The target is a DUF4252 domain-containing protein from the Bacteroidota/Chlorobiota group.

Target sequence: MKILSFLFLMSFFALKDSHPIFQKHQNIIQEAKDVFLYEVSEQPIASKQHKKDVEYIGDYEVLKALKITSDDAQNLKSVVLDEKNYIKDKKTCPMLGKYAIKFAKDKHYIALIVSSNTCEKVSVFSSEKSVNKQFHDLAAPNSIHQTLEKITGSSDK

Starting binder: MRELEEHIVHVRTLARLERYYRAMRRFAEEHGLDERDPTLWTPERDGNGWRLRLLGPDEVLAEAA

A model of the two together, with the target as the first chain:
């Protein structure tokens, strides 16, 4: 009993240090004091074409800031870190941006651009360069989209 | 509840917008308010920035400013 509890705890810490998407930086999400939810442009806009008075998260224009509760923030942390949402098979459909989820801990951040539900993908932007601008395909269905639809009330069906 | 007032604030950057959001969220959590009820905010595009409609006490504005 005691030896099993100790080994389980050690395995838990080892697993958290090496997240397949966020690598060693998963703690920025886990320990984020603030979580923001935005609506963003469908198309990315190249840095050369960014306008001075327009705000962007990575290459995506911020269109709208959305209200979330503390429970919403905790749910978003949980689903974003759930490895089951990320798949290795590459989808050929285009990335069409819809939401940005930003996790902030002091000056460190990780932001996910989440696609519309027609082609489930995320693009990652971060203060930590090693995770910046990576694309990942999501399962269909996945709990990230399910959670966002619950928060926004924008279920298509 | 009687001290909650509606405020209209204009911000130009995400950093300032996020600062107001953080202040309002912290206030709601600290005072046990219904997270669906305390404003957050209704950010709308306003020229080159956002107009925020905030429901909260004056001290929240001072902290976020």
């Amino acid at each position: 009993m005691k030896i099993l509890s100790f080994l389980f705890l050690m395995s838990f810490f080892a697993l958290k240090d090496s997240h397949p998407i966020f690598q060693k930086h998963q703690n920025i999400i886990q320990e984020a004091k603030d979580v923001f939810l935005y609506e963003v442009s469908e198309q990315p806009i190249a840095s050369k074409q960014h306008k001075k008075d327009v705000e962007y998260i990575g290459d995506y224009e911020v269109l709208k800031a959305l209200k979330i509760t503390s429970d919403d923030a905790q749910n978003l942390k949980s689903v974003v870190l759930d490895e089951k949402n990320y798949i290795k098979d590459k989808k050929t459909c285009p990335m069409l941006g819809k939401y940005a989820i930003k996790f902030a801990k002091d000056k460190h951040y990780i932001a996910l651009i989440v696609s519309s539900n027609t082609c489930e993908k995320v693009s990652v932007f971060s203060s930590e360069k090693s995770v910046n601008k990576q694309f990942h395909d999501l399962a269909a269905p996945n709990s990230i989209h399910q959670t966002l639809e619950k928060i926004t009330g924008s279920s298509d069906k | 509840m009687r001290e909650l007032e509606e405020h209209i604030v204009h911000v130009r950057t995400l950093a300032r917008l996020e600062r107001y959001y953080r202040a309002m969220r912290r206030f709601a959590e600290e005072h046990g308010l219904d997270e669906r009820d305390p404003t957050l905010w209704t950010p709308e595009r306003d020229g080159n920035g956002w107009r925020l409609r905030l429901l909260g006490p004056d001290e929240v504005l001072a902290e976020a400013a």

Every structure here, and every rise or fall in binding, is a computational estimate rather than a measurement.

Is it true that L14A+R45I would leave binding unaffected? No, binding is predicted to drop, and the variant has no reliable placement on the target. In the starting design, our current lead, L14 sits on the binder's helix and nestles against the target's Y38, E55, I57 and V62. R45, on the binder's second strand, only grazes target V62 and L63. Alanine probably leaves the largely hydrophobic patch underfilled, though either edit could be responsible.

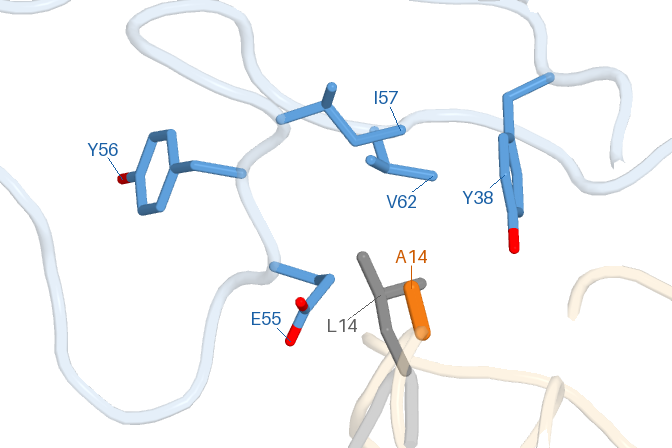
L14A beside target Y38, E55, I57 and V62, with the old side chain in gray, the new one in orange and target residues in blue. In every panel, a dashed line is a polar contact in that particular model; the text goes by what most predictions agree on, which may be fewer bonds.

Would you keep the E18H+Y21F+R36W variant or drop it? Drop it; predicted binding suffers, and the docking becomes uncertain. On the lead's helix, E18 lies against target F36, hydrogen-bonds to Y38 and forms a salt bridge with K102. Binder Y21 also touches F36 and hydrogen-bonds to the target's I68 backbone, while the loop residue R36 uses its own backbone to bond with target K67. Histidine cannot supply the negative charge for that bridge, but this step cannot apportion the blame.

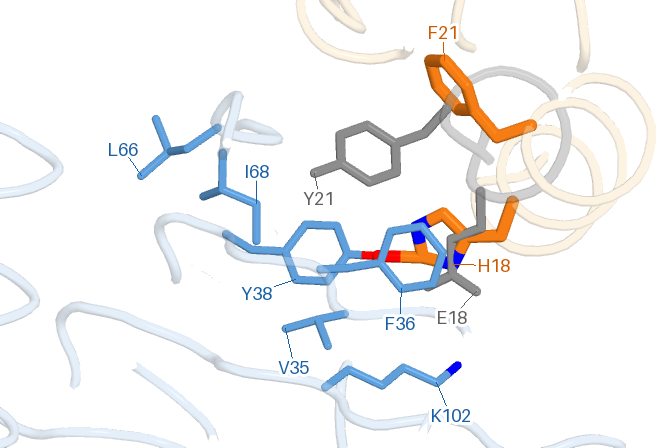
E18H and Y21F near target F36, Y38, I68 and K102.

Does L14M hurt or help the current lead? It hurts, by prediction, leaving no dependable model of the complex. Methionine is hydrophobic like leucine, but unbranched and more flexible. It might fit less snugly against target Y38, I57 and V62 in this particular binder, although there are no new contacts to check that against.

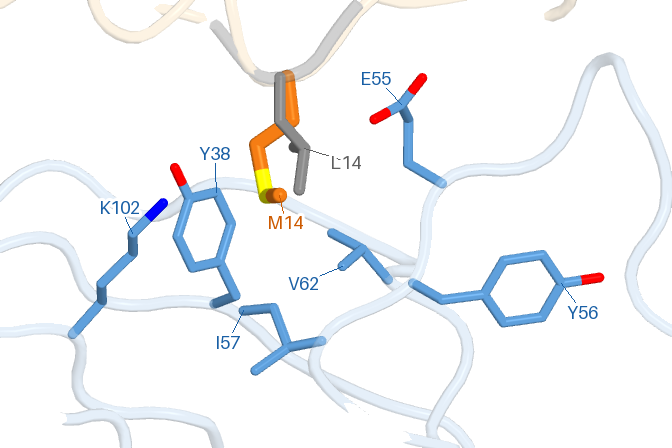
L14M among target Y38, E55, I57 and V62.

Would T13V+E18L+R45D leave binding unaffected? No, modelled binding falls, again without a settled position on the target. Binder T13, just before the helix, only brushes target E55, and R45 is similarly peripheral. E18 has the most to lose: leucine could still cover target F36, but can neither hydrogen-bond to Y38 nor pair with K102. That makes it a suspect, though not a proven cause.

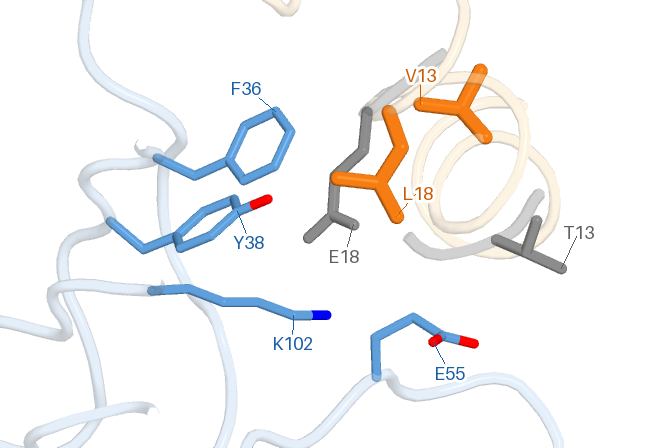
E18L and T13V, laid onto the earlier design's pose, with target F36, Y38, E55 and K102.

Is R45W one to keep or drop? Drop it; binding is expected to weaken, and no convincing complex emerges. The binder's arginine makes only glancing contact with target V62 and L63, so those contacts do little to explain the loss. Perhaps the bulky ring is hard to accommodate, or the positive charge is useful near the target's acidic D53 and E55.

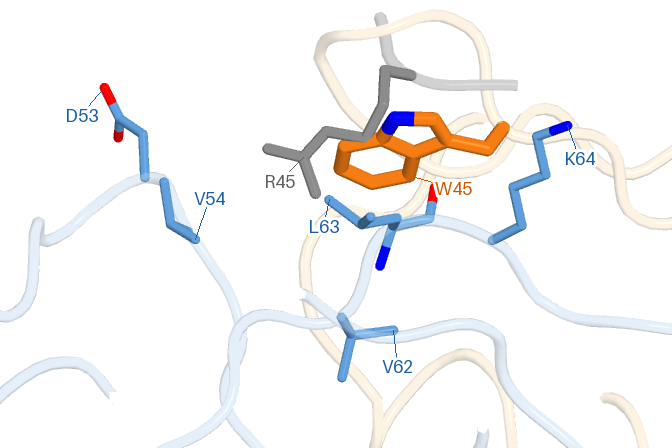
R45W near target D53, V62, L63 and K64.

Does R12M+R36E+W50V hurt or help? It hurts in the prediction, and the binder's placement is unresolved. In the lead, the loop residue R12 skims target E55, R36 bonds to target K67 through its backbone, and W50, on the third strand, rests on target E55 and V62. The edits remove positive charge facing an acidic neighborhood and shrink a broad aromatic surface. Either could plausibly cost binding.

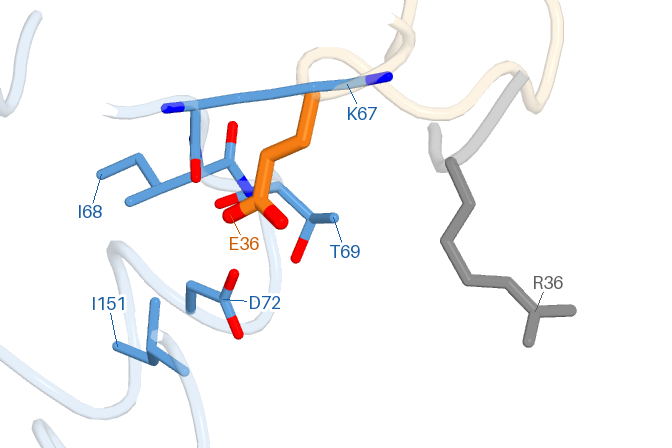
R36E, laid onto the earlier design's pose, with target K67, I68, T69 and D72.

Is it true that E18A would make no difference? No, predicted binding drops, and the complex can no longer be modelled with confidence. This step isolates binder position 18. Alanine has neither the reach nor the carboxylate to engage target Y38 and K102, and it offers F36 less surface. The glutamate looks like an anchor for the helix.

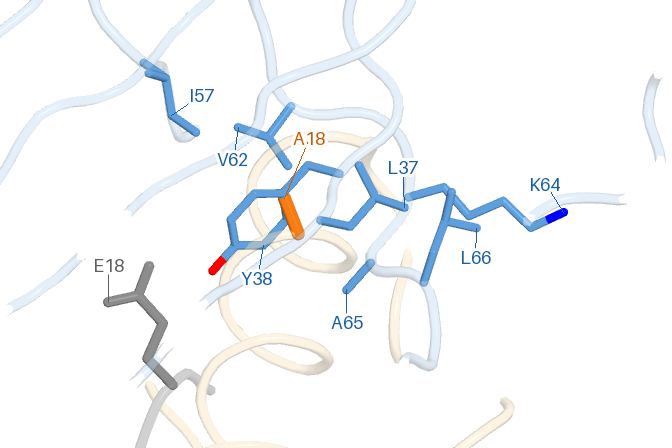
E18A, laid onto the earlier design's pose, with target Y38, I57, V62 and A65.

Would you keep or drop L14A+E29P? Drop it; computed binding suffers, with no trustworthy docking. Alanine again takes bulk away from the target's Y38, I57 and V62. Binder E29, near the far end of the helix, hydrogen-bonds to target S70 in the lead. Proline cannot reproduce that side-chain bond and tends to disrupt helices, so both edits may contribute.

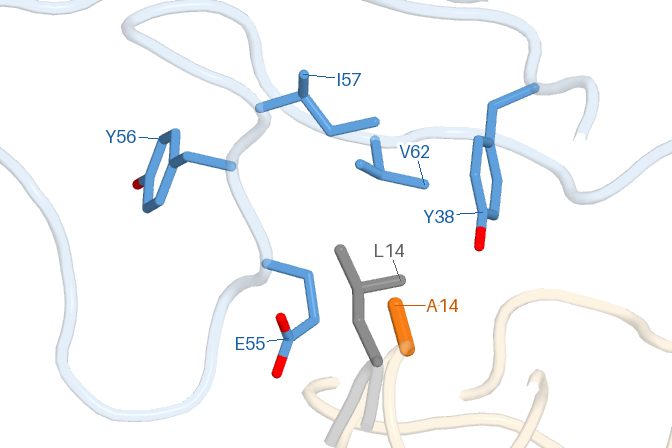
L14A facing target Y38, E55, I57 and V62.

Does E18Q+R22Q+R25A help or hurt? It hurts predicted binding, and where the binder would sit is unclear. In the lead, binder E18 pairs with target K102, R22 and R25 both pair with target D34, and R25 also hydrogen-bonds to the K33 backbone. Glutamine can still hydrogen-bond, but none of the replacements is charged. Stripping these salt bridges from the helix is a likely explanation, though their separate worth is unknown.

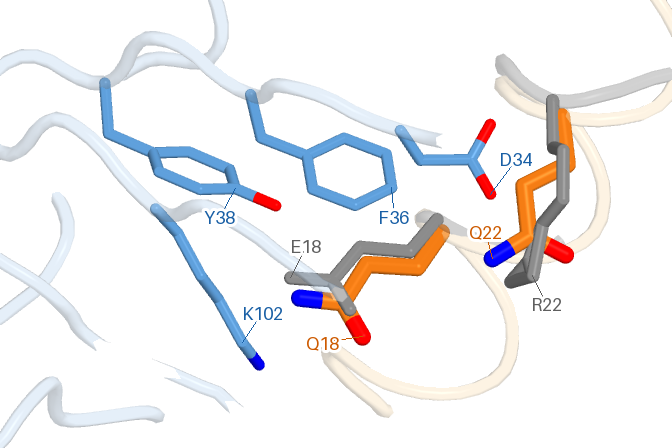
E18Q and R22Q, laid onto the earlier design's pose, with target D34, F36, Y38 and K102.

Would Y21F alone leave binding unaffected? No, binding is predicted to rise sharply, and this variant becomes the current lead. Removing the hydroxyl costs the hydrogen bond to the target's I68 backbone, but the ring stays on F36 and now meets A65 too. Binder R25 shifts from target K33 and D34 to the backbone of V35. A purely nonpolar ring seems to suit this spot better, perhaps because it settles in without a hydroxyl to satisfy. The same edit lost when bundled with E18H and R36W, which shows how companions can mask a useful change.

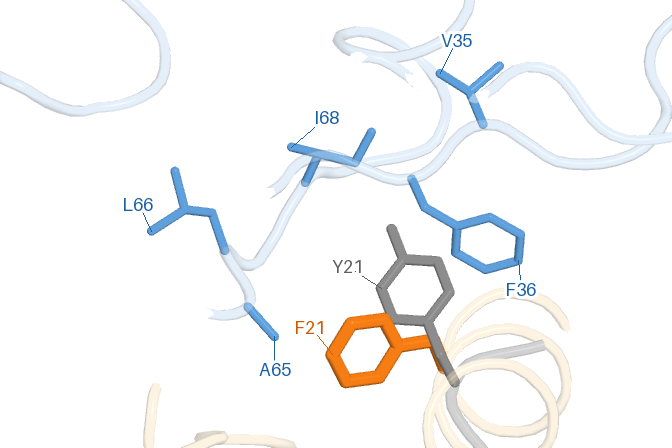
Y21F beside target V35, F36, A65 and I68.

Would you keep E35S+T42N or drop it? Keep it; modelled binding improves, giving a new lead. Binder E35, in the loop after the helix, had been touching target T69 and hydrogen-bonding to K67 and S70, whereas serine only grazes K67 through T69. N42, on the second strand, brushes K67, where threonine had no steady contact.

Their neighbors rearrange. Binder R36 now makes a backbone bond to target K67 while D37 loses one, F21 reaches K67, and E29 adds a bond to the S70 backbone. The smaller serine may give them room, but neither edit is tested alone.

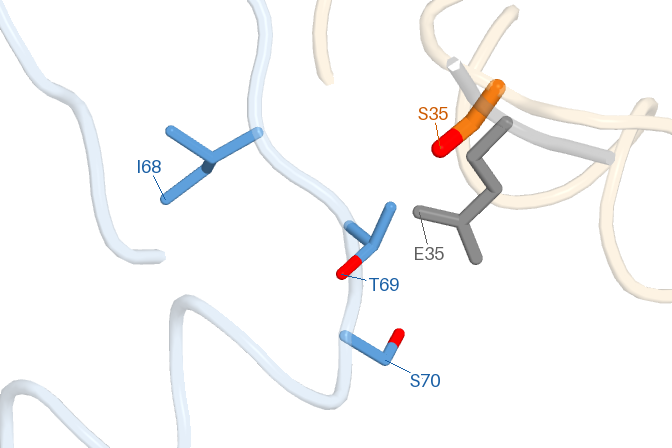
E35S next to target I68, T69 and S70.

Does R36K+D37E hurt or help? It hurts, according to the prediction. In the current lead, binder R36 lies along target K67, I68 and T69, keeps its backbone bond to K67 and forms a salt bridge with D72. D37 is only lightly in touch with K67. Neither replacement holds any steady contact.

Binder F21 also loses target A65, and R25 and E29 lose bonds to the target's backbone. New contacts, including a bridge from R25 to target D34, apparently don't compensate. Both edits preserve charge, so shape probably matters, perhaps that of arginine's broad, flat tip.

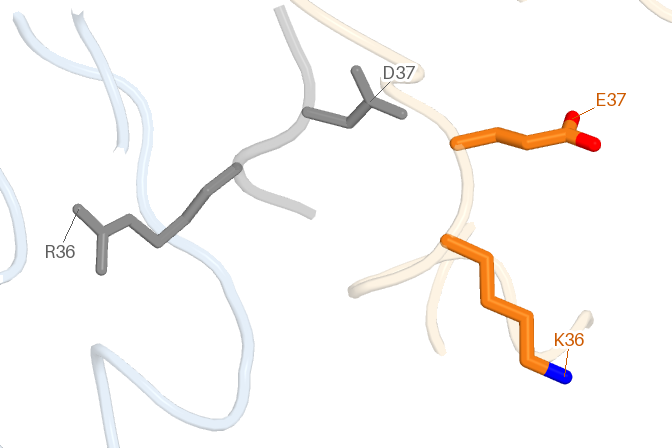
R36K and D37E, with the old binder laid onto the new pose and no target residue close enough to draw.

Is it true that E3A+L14M+G56A would leave binding as it is? No, predicted binding rises, and all three edits join the lead. Binder positions 3 and 56 have no steady target contact before or after. M14 keeps leucine's contacts with target Y38, E55, I57 and V62, and its backbone now hydrogen-bonds to E55. Binder R45 gains a salt bridge to E55, while W50 trades packing on E55 for a hydrogen bond and also meets K64.

Tighter engagement of target E55 may explain the gain. Yet L14M alone hurt the starting design, so its effect may depend on the surrounding sequence, or the alanines may be helping indirectly.

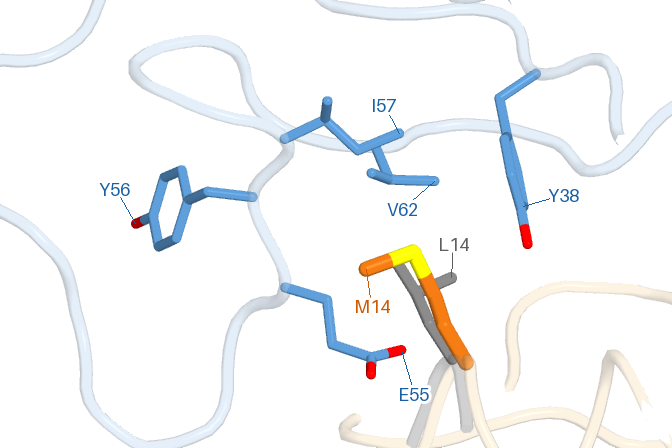
L14M against target Y38, E55, I57 and V62.

Should E18D be kept or dropped? Dropped; predicted binding suffers badly. Aspartate still touches target F36, hydrogen-bonds to Y38 and pairs with K102, though it no longer packs against that lysine. Farther away, binder M14, R45 and W50 all lose their bonds to target E55. A side chain one carbon shorter may pull the binder out of position to reach the same partners. The right charge is evidently not enough.

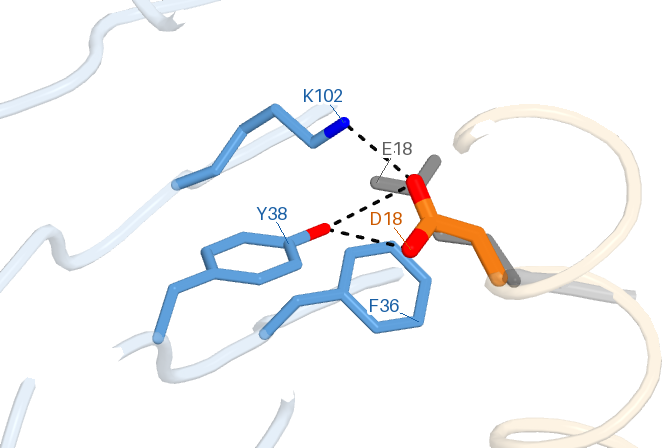
E18D with target F36, Y38 and K102.

Does E18V+E29N help or hurt? It hurts computed binding severely, leaving no credible docked arrangement. Valine cannot make the binder glutamate's polar bonds to target Y38 and K102, and asparagine may be too short to maintain E29's hold on the side chain and backbone of target S70. Both also favor helices less than glutamate does. The earlier results at position 18 implicate E18V without clearing E29N.

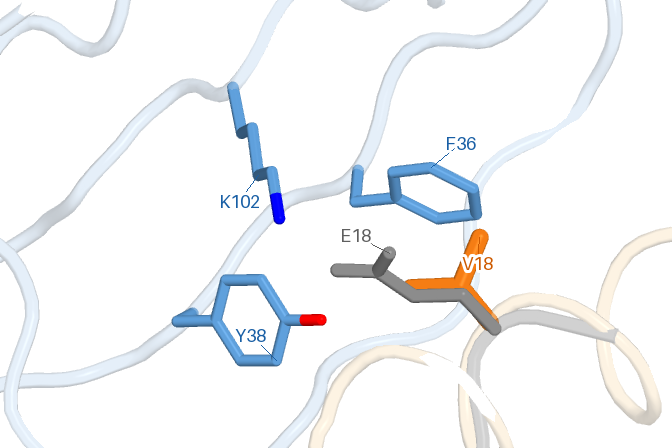
E18V, laid onto the earlier design's pose, with target F36, Y38 and K102.

Would E5R+P43A leave binding unaffected? No, binding is expected to rise, and both edits are carried forward. Position 5, on the binder's first strand, has no steady target contact as either residue. P43, on the second strand, rested against target K67, and alanine gives that up. Binder F21 also loses contact with target L66. The contacts don't explain the gain, which might come from a more relaxed strand or the change in overall charge.

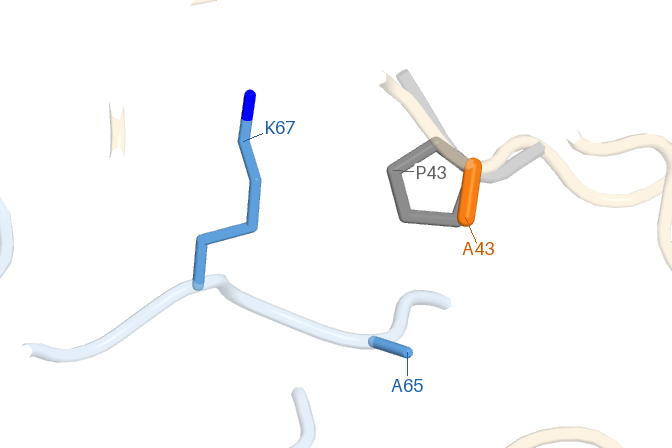
P43A near target A65 and K67.

That last variant is the best overall. It carries E3A+E5R+L14M+Y21F+E35S+T42N+P43A+G56A, has a confidently modelled interface and is predicted to bind far better than the start.

Final binder: MRALREHIVHVRTMARLERYFRAMRRFAEEHGLDSRDPTLWNAERDGNGWRLRLLAPDEVLAEAA

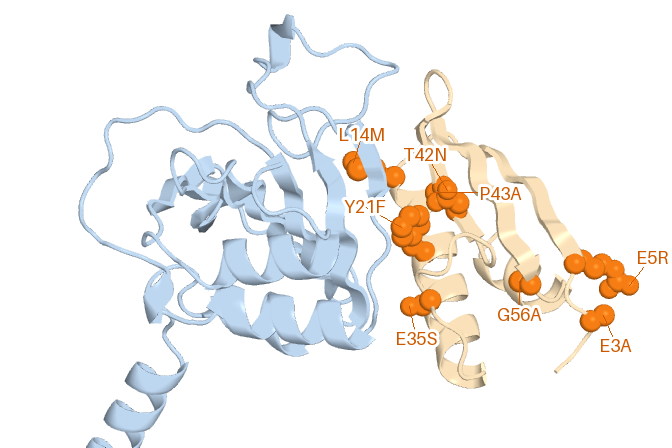
The whole final complex, with the target in pale blue, the binder in pale orange and the side chains that differ from the start as orange spheres.

For this target, the predictions favor a helix with a sizeable hydrophobic residue at 14, against target Y38, I57 and V62, and phenylalanine at 21, against F36, A65 and K67. Between them they favor glutamate at 18, with the charge and length to engage target Y38 and K102. Farther along, the best design pairs binder R22 with target D34, bonds R25 to the V35 and I68 backbone, and holds S70 with E29, although none of these is tested alone.

Beyond the helix, the models favor arginine at 36, lying along target K67 to T69 and pairing with D72, with binder W41 also gripping K67. Binder R45 and W50 secure target E55 and cover V62 to A65, with N48 resting on D53. The predictions argue against replacing E18, even with aspartate, and against tyrosine at 21 or tryptophan at 45. More tentatively, since these come only in combinations, they discourage shrinking 14 or 50, putting proline at 29, neutralizing the helix's arginines or swapping out R36.